Scientist: The surface this nanobody covers is a mostly helical face of Pcc1, a transcription factor from Euryarchaeota, where hydrophobic side chains lie among acidic ones.

The target sequence is: MKDAHIEIVYIHEKAKDIERLLRIEEDSSPFYKTKSQIKTEGNILKIEIESEDIPALRGSFNTFMNWLMAIEEGMKL

The starting nanobody is: QVQLQESGGGLVQPGGSLRLSCAASGTSFSSRAMGWYRQAPGKERELVASIFSSDYVIYAESVEGRFTISRDNVKNTLYLQMNSLKPEDTAMYYCRDLLTGSWGQGTQVTVSS

The predicted pose of the binder on its target:
Amino acid sequence: MKDAHIEIVYIHEKAKDIERLLRIEEDSSPFYKTKSQIKTEGNILKIEIESEDIPALRGSFNTFMNWLMAIEEGMKL
Amino acid sequence: QVQLQESGGGLVQPGGSLRLSCAASGTSFSSRAMGWYRQAPGKERELVASIFSSDYVIYAESVEGRFTISRDNVKNTLYLQMNSLKPEDTAMYYCRDLLTGSWGQGTQVTVSS
């Protein structure tokens, strides 16, 4: 049995606002073969992605990065 | 699977307006994060505006107050209304599906007197 994990740790004053946006995108997106969780604690945003399928894991990671990059560029981050 | 096609670019005088359209085919994108990007000659592609599935919008500082991103869920079309255009807005404009990372082919906007 194989299982792979990615954790993205992003530190920002607006971590809660970013989490709220990402949760909405995550909930409305059809992630195939991956499980993800988004958590905040203070200024720390954590995105955890897990899969038994490496290509699916890479795809989900890229999606979260696309969302984060757009949020960061537009919020004067 | 998502195919994006931009239109509405052209030549316009400074102070003028243009409305760009991005039609999606293959699947609905009305509940997806979408963005408009631009690339001027000799520069890297940069974000201009994005709209998230919640309809929250984010603008680059350089276009804030002049550009408006919107979408029509019935037509499955993303829009960029560009007002008060300046020569520095001259670029190839692309729409992007942020879920898949897919790009459109681009539409040229040229602001020149």

How do they meet?

Colleague: Every structure and binding effect here is computed, and none is measured. Numbering runs sequentially along each chain, without an antibody scheme. The binder's CDR2 lies over target Leu21, Ile24, Glu25, Ser28, Ile71 and Gly74, while CDR3 reaches Thr63 and Asn66. Each variant is compared with the template, the leading design at that point.

Scientist: What about p.Ala33Pro with p.Ile58Leu? Binder Ala33, in CDR1, grazes target Glu25 and Trp67, and Ile58, in CDR2, rests on Ile71 and Gly74.

Colleague: The predicted gain is large, and this becomes the template. The binder shifts: Pro33 meets target Ala70, Leu58 reaches Leu77, and framework Tyr37 hydrogen-bonds to Glu73, while CDR3 loses its backbone bonds to Thr63 and Asn66. The new seating probably helps, but neither mutation can be credited alone.

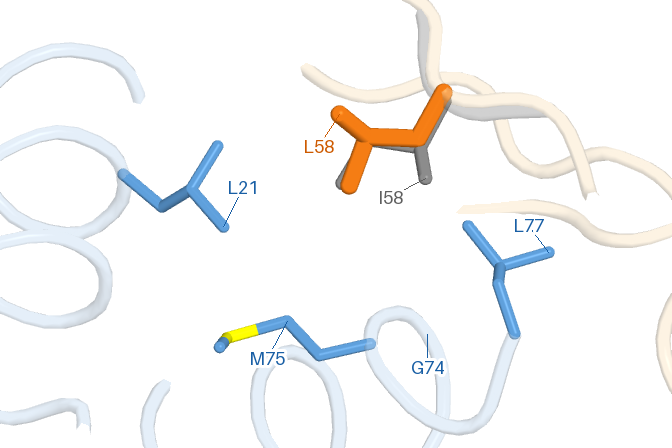
The p.Ile58Leu site near target Gly74, Met75 and Leu77, with the old side chain gray, the new one orange and target residues blue. Throughout, dashed lines are the polar contacts of just the one model drawn; the description keeps to bonds found in a majority of the models.

Scientist: And p.Ser31Tyr with p.Ser50Tyr? Binder Ser31 brushes target Glu25, and Ser50, in CDR2, hydrogen-bonds to the backbone of Gly74.

Colleague: That variant ranks far worse, with no reliable placement on the target. Serine sits close against Gly74, so a ring may not fit there, though either tyrosine could be responsible.

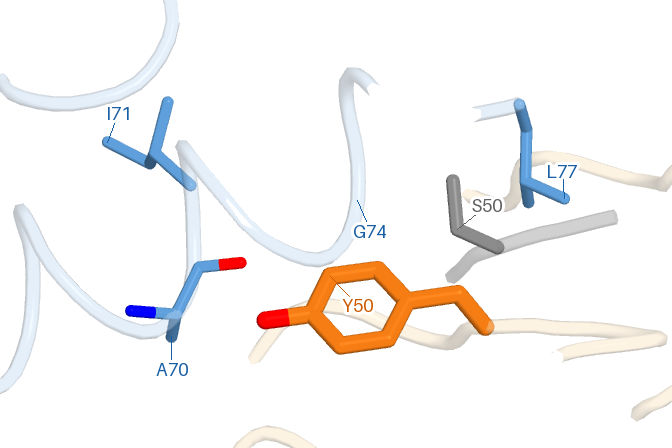
The p.Ser50Tyr site with target Ala70, Ile71, Gly74 and Leu77.

Scientist: What does p.Leu98Ser do? This CDR3 leucine leans on target Ala70 and Glu73.

Colleague: Predicted affinity falls sharply. Serine keeps only Ala70, and binder Leu47 and Leu58 lose target Lys76 and Leu77, respectively. Leucine's nonpolar bulk seems to steady the wider interface.

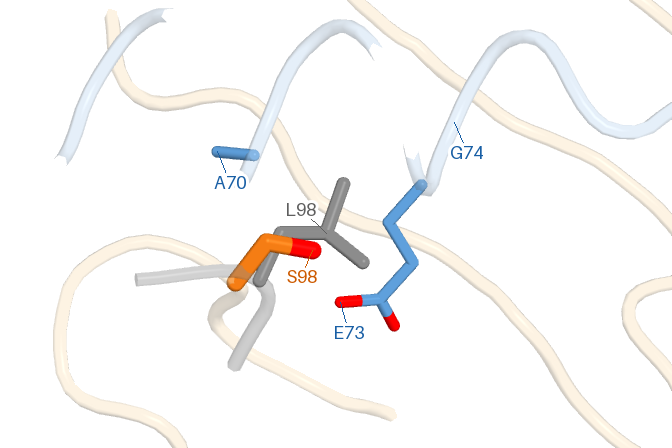
The p.Leu98Ser site with target Ala70, Glu73 and Gly74.

Scientist: How about p.Phe52His, where the CDR2 ring covers target Leu21, Glu25, Ile71 and Gly74?

Colleague: It ranks worse. Histidine loses Glu25, as does the backbone hydrogen bond from binder Ser53. A polar ring probably suits this largely hydrophobic patch less well.

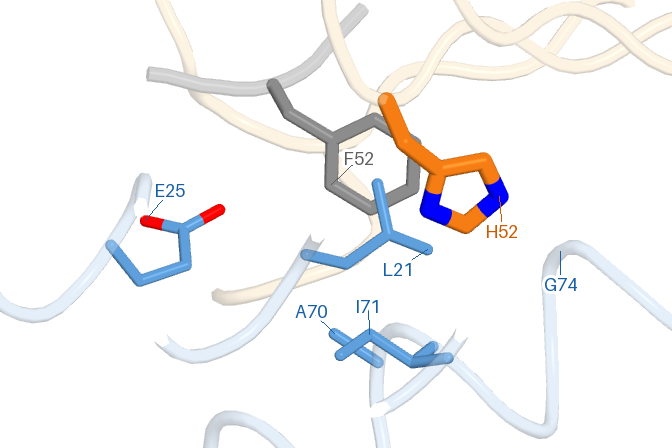
The p.Phe52His site with target Leu21, Glu25, Ile71 and Gly74.

Scientist: And p.Ser54Lys? That CDR2 serine only skims target Ser28.

Colleague: It is predicted to boost binding and joins the template. Lysine reaches target Ile24, plausibly through its hydrocarbon stem. Its charge may suit the acidic surroundings, although no salt bridge appears.

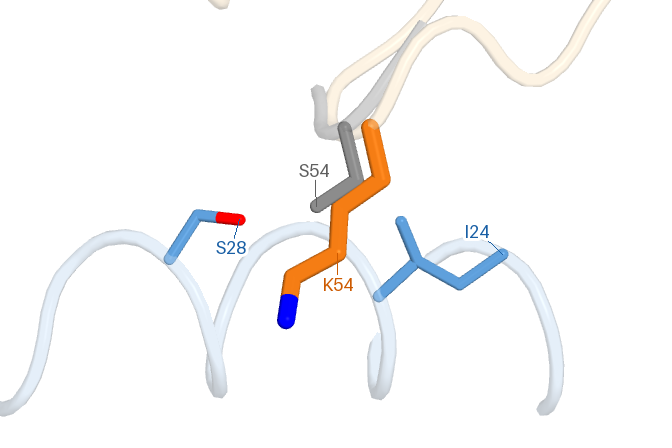
The p.Ser54Lys site with target Ile24 and Ser28.

Scientist: What of p.Phe52Tyr with p.Tyr59Ser? Binder Phe52 sits against target Leu21, Ile71 and Gly74, while Tyr59, in CDR2, grazes Leu77.

Colleague: Predicted affinity is much lower, and the binding geometry is uncertain. Burying a hydroxyl at 52 could be costly, but so could losing the ring at 59.

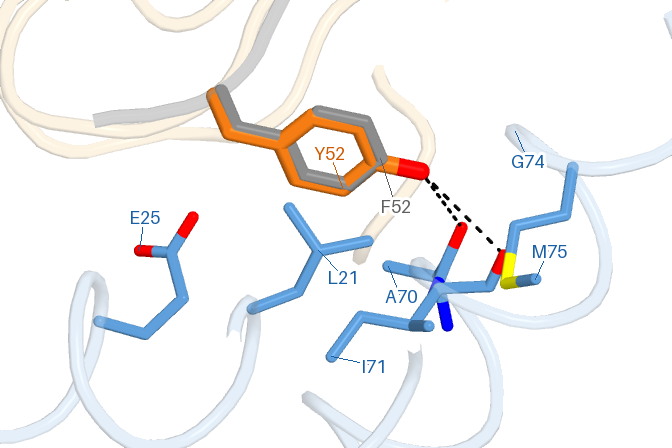
The p.Phe52Tyr site with target Leu21, Ile71, Gly74 and Met75.

Scientist: Then p.Phe52Leu with p.Ser53Ala? Binder Ser53 hydrogen-bonds to target Glu25 through both side chain and backbone, next to that same phenylalanine.

Colleague: Predicted affinity is essentially unchanged, so the template stays. Leu52 contacts target Leu21, Gly74 and Met75, and Ala53 just brushes Leu21 and Ile24. Another hydrophobic residue seems tolerable at 52, though the two effects could offset each other.

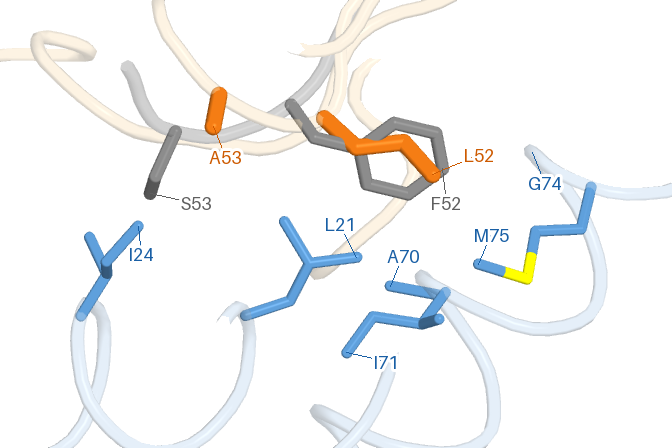
The p.Phe52Leu and p.Ser53Ala sites with target Leu21, Ile24, Ile71 and Met75, the old binder overlaid on the new pose.

Scientist: Suppose p.Ser53Ala comes with p.Tyr59Trp, replacing the serine bonded to target Glu25 and the tyrosine skimming Leu77?

Colleague: The pair ranks better, and both enter the template. Ala53 nestles against target Ile24 and Glu25 and keeps the backbone bond, so the hydroxyl looks dispensable. Trp59 still only skims Leu77. The contacts point toward alanine, but its contribution isn't isolated.

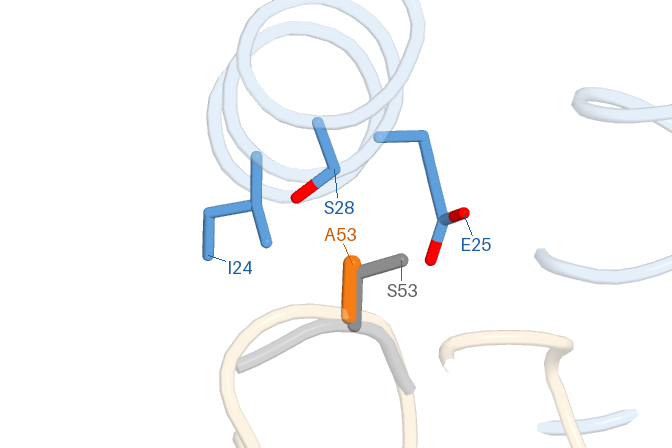
The p.Ser53Ala site with target Ile24, Glu25 and Ser28.

Scientist: What happens with p.Arg96Ile? This CDR3 arginine forms a salt bridge with target Glu73.

Colleague: That is a predicted loss. Isoleucine finds no lasting partner on the target. Binder Leu98 gains Gly74, but that apparently cannot replace the charge pair.

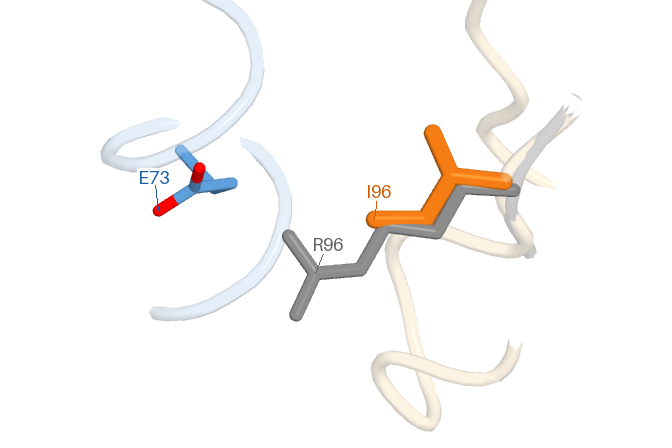
The p.Arg96Ile site with target Glu73.

Scientist: And p.Ser31Gly, at the CDR1 serine that brushes target Glu25?

Colleague: It ranks about level and isn't carried forward. Glycine makes the same marginal contact, suggesting the serine side chain contributes little.

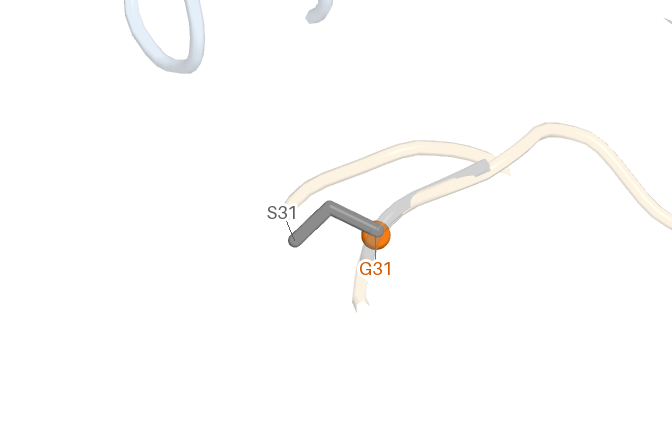
The p.Ser31Gly site, with no target residue near enough to draw.

Scientist: How does p.Phe52Arg fare? The ring it replaces touches target Leu21, Glu25, Ile71 and Gly74.

Colleague: Predicted affinity falls steeply, and no trustworthy pose emerges. Despite the nearby glutamate, a charged group is probably hard to bury against leucine and isoleucine.

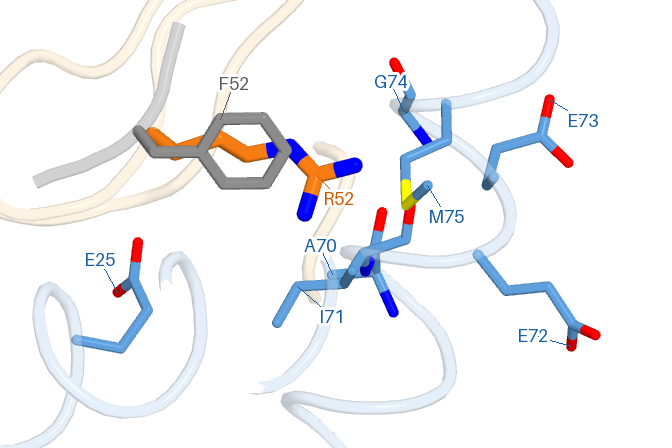
The p.Phe52Arg variant overlaid on the earlier pose, with target Glu25, Ile71, Gly74 and Met75.

Scientist: What about p.Ser31Gly with p.Ala53Arg? Binder Ser31 is marginal, whereas Ala53 fits against target Ile24 and Glu25.

Colleague: The combination is predicted to diminish binding. Arg53 gains a salt bridge to target Glu25 and touches Ser28, but binder Tyr56 loses Ile24. Since the glycine alone is neutral, arginine is the likely cause, perhaps by crowding the loop.

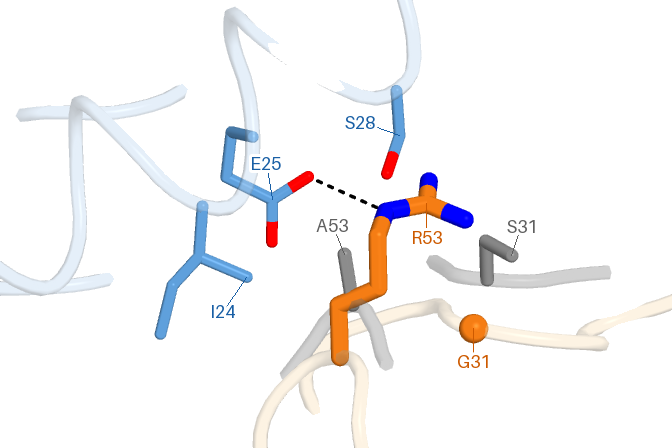
The p.Ala53Arg and p.Ser31Gly variant with target Ile24, Glu25 and Ser28.

Scientist: And p.Phe52Gln, exchanging the ring over target Leu21 and Ile71 for an amide?

Colleague: It ranks far worse. Glutamine keeps those contacts and hydrogen-bonds to the backbone of target Ile71, while binder Tyr56 picks up Asp17. But Gln52 no longer covers Glu25 or Gly74, and binder Ala53 loses Glu25. New hydrogen bonds seem a poor trade for hydrophobic fit.

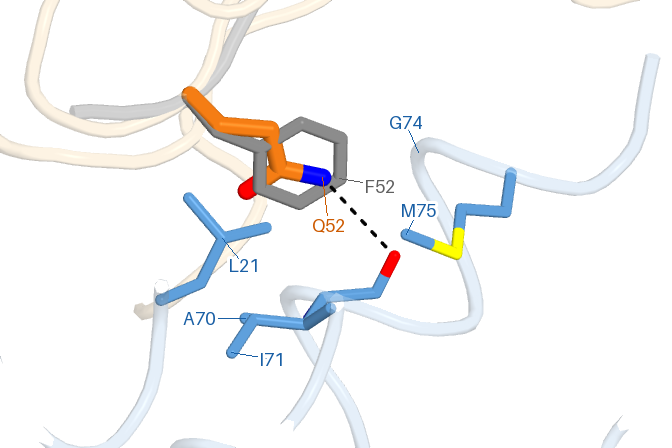
The p.Phe52Gln site with target Leu21, Ile71 and Gly74, the old binder overlaid on the new pose.

Scientist: What does p.Ser50Pro do, at the serine bonded to the backbone of target Gly74?

Colleague: The predicted loss is large. Proline touches target Gly74 and Leu77 but cannot donate a hydrogen bond, and binder Phe52 and Leu58 lose Gly74 and Met75, respectively. Serine's small size and hydroxyl probably both matter.

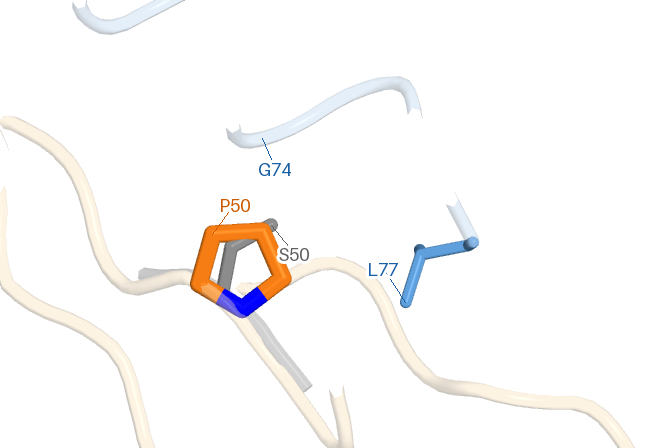
The p.Ser50Pro site with target Gly74 and Leu77.

Scientist: And p.Leu58Phe? Binder Leu58 lies against target Met75 and Leu77.

Colleague: Predicted affinity is far lower. The ring keeps Met75 but trades Leu77 for Leu21, and binder Ala53 fits less closely against Glu25. Shape seems to count here as well as hydrophobicity.

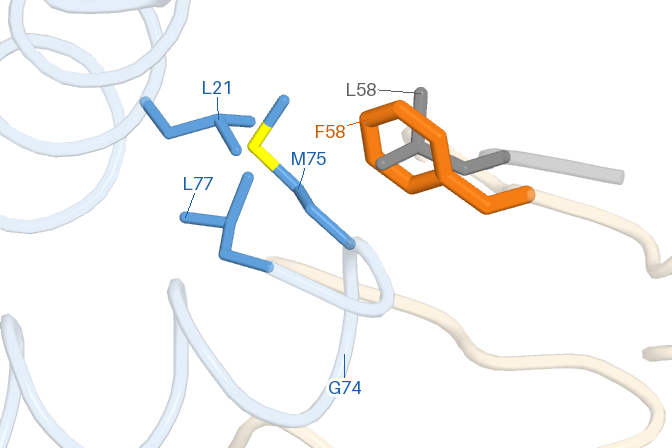
The p.Leu58Phe site with target Leu21, Met75 and Leu77.

Scientist: How about p.Ala53Gly with p.Leu98Ala? Binder Ala53 contacts target Ile24 and Glu25, and Leu98 contacts Ala70 and Glu73.

Colleague: Together they are predicted to diminish binding greatly. Gly53 retains only its backbone bond, Ala98 scarcely reaches Ala70, and binder Ser50 loses its bond to Gly74. Both truncations remove nonpolar surface, so either may contribute.

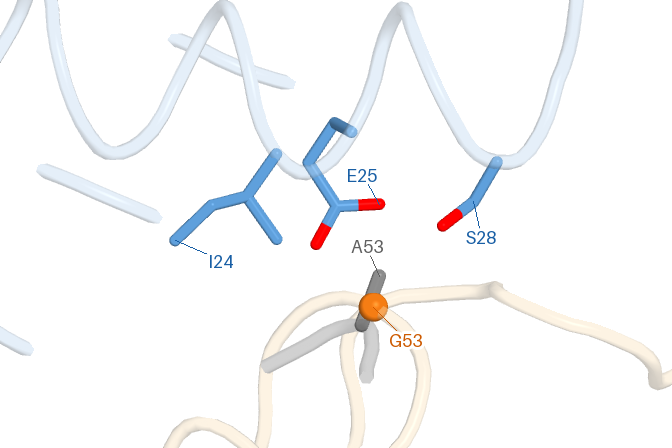
The p.Ala53Gly site with target Ile24, Glu25 and Ser28.

Scientist: What of p.Ser50Asn with p.Leu98Val, changing the serine on target Gly74 and the leucine on Ala70 and Glu73?

Colleague: That ranks much worse, and its placement is too doubtful to read contacts from. Asparagine may be too large and valine too short, but the effects can't be separated.

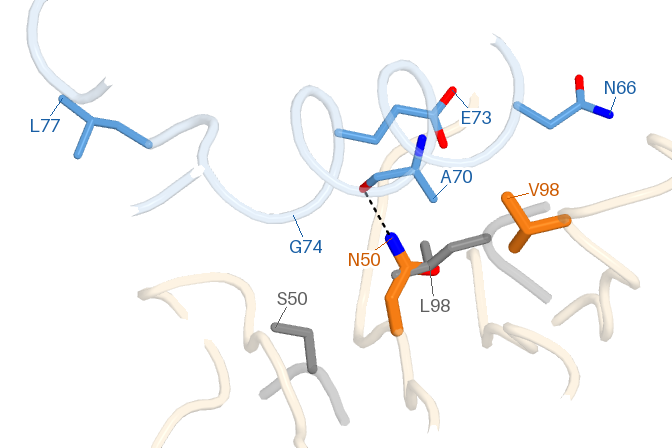
The p.Ser50Asn and p.Leu98Val sites with target Ala70, Glu73, Gly74 and Leu77.

Scientist: And p.Ala53Lys with p.Tyr56Asp? Binder Ala53 meets target Ile24 and Glu25, and Tyr56, in CDR2, covers Leu21 and Ile24.

Colleague: Predicted affinity falls a long way. Lys53 forms a salt bridge with target Glu25 and hydrogen-bonds to Ser28, while Asp56 pairs with Arg20 but loses Ile24. Exposed charge pairs may not repay the lost aromatic cover, though neither mutation is isolated.

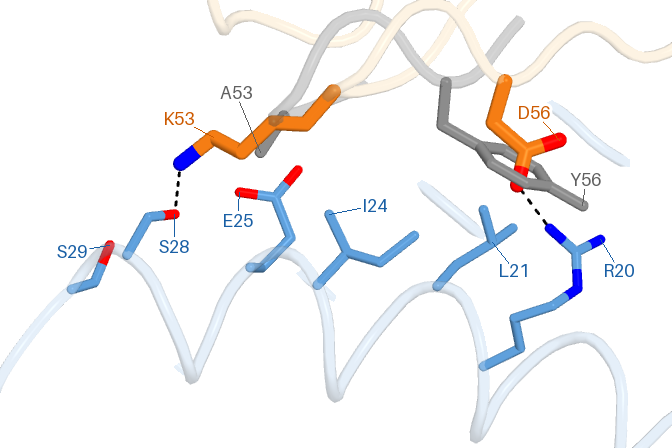
The p.Ala53Lys and p.Tyr56Asp sites with target Arg20, Leu21, Ile24, Glu25 and Ser28.

Scientist: Which design leads overall?

Colleague: The one carrying p.Ala33Pro, p.Ser53Ala, p.Ser54Lys, p.Ile58Leu and p.Tyr59Trp. It ranks far better than the start and has a confidently modelled interface, although Lys54 and Trp59 are not among its firm contacts.

Its sequence is: QVQLQESGGGLVQPGGSLRLSCAASGTSFSSRPMGWYRQAPGKERELVASIFAKDYVLWAESVEGRFTISRDNVKNTLYLQMNSLKPEDTAMYYCRDLLTGSWGQGTQVTVSS

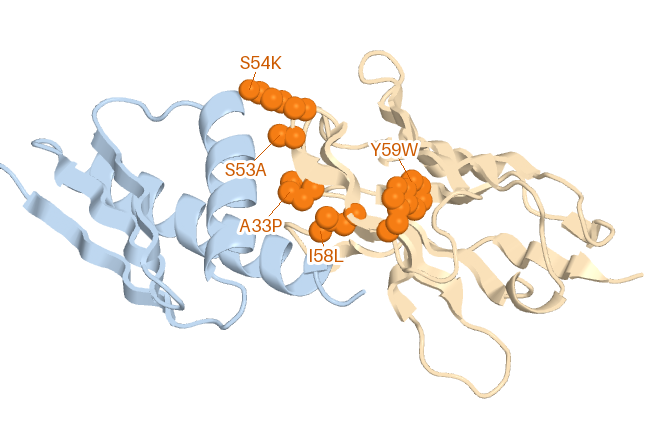
The final complex, with the target pale blue, the binder pale orange and the side chains that differ from the start as orange spheres.

Scientist: So what does this target want from a binder?

Colleague: The predictions favor close hydrophobic fit supported by a few polar anchors. Binder position 52 needs a nonpolar side chain over target Leu21, Ile71 and Gly74, with phenylalanine best supported. Leucine suits 58, against Met75 and Leu77, and 98, against Ala70 and Glu73. The anchors are binder Ser50 on the backbone of Gly74, Arg96 and Tyr37 on Glu73, and the backbone of Ala53 on Glu25. Binder Pro33 on Ala70 and Tyr56 over Leu21 and Ile24 complete the cover, and lysine is favored over serine at 54.

The predictions argue against polar or charged residues at 52, replacing Ser50, shrinking Leu98, phenylalanine at 58 and removing the charge at 96. Long basic side chains at 53 also look unfavorable, even when they form a salt bridge.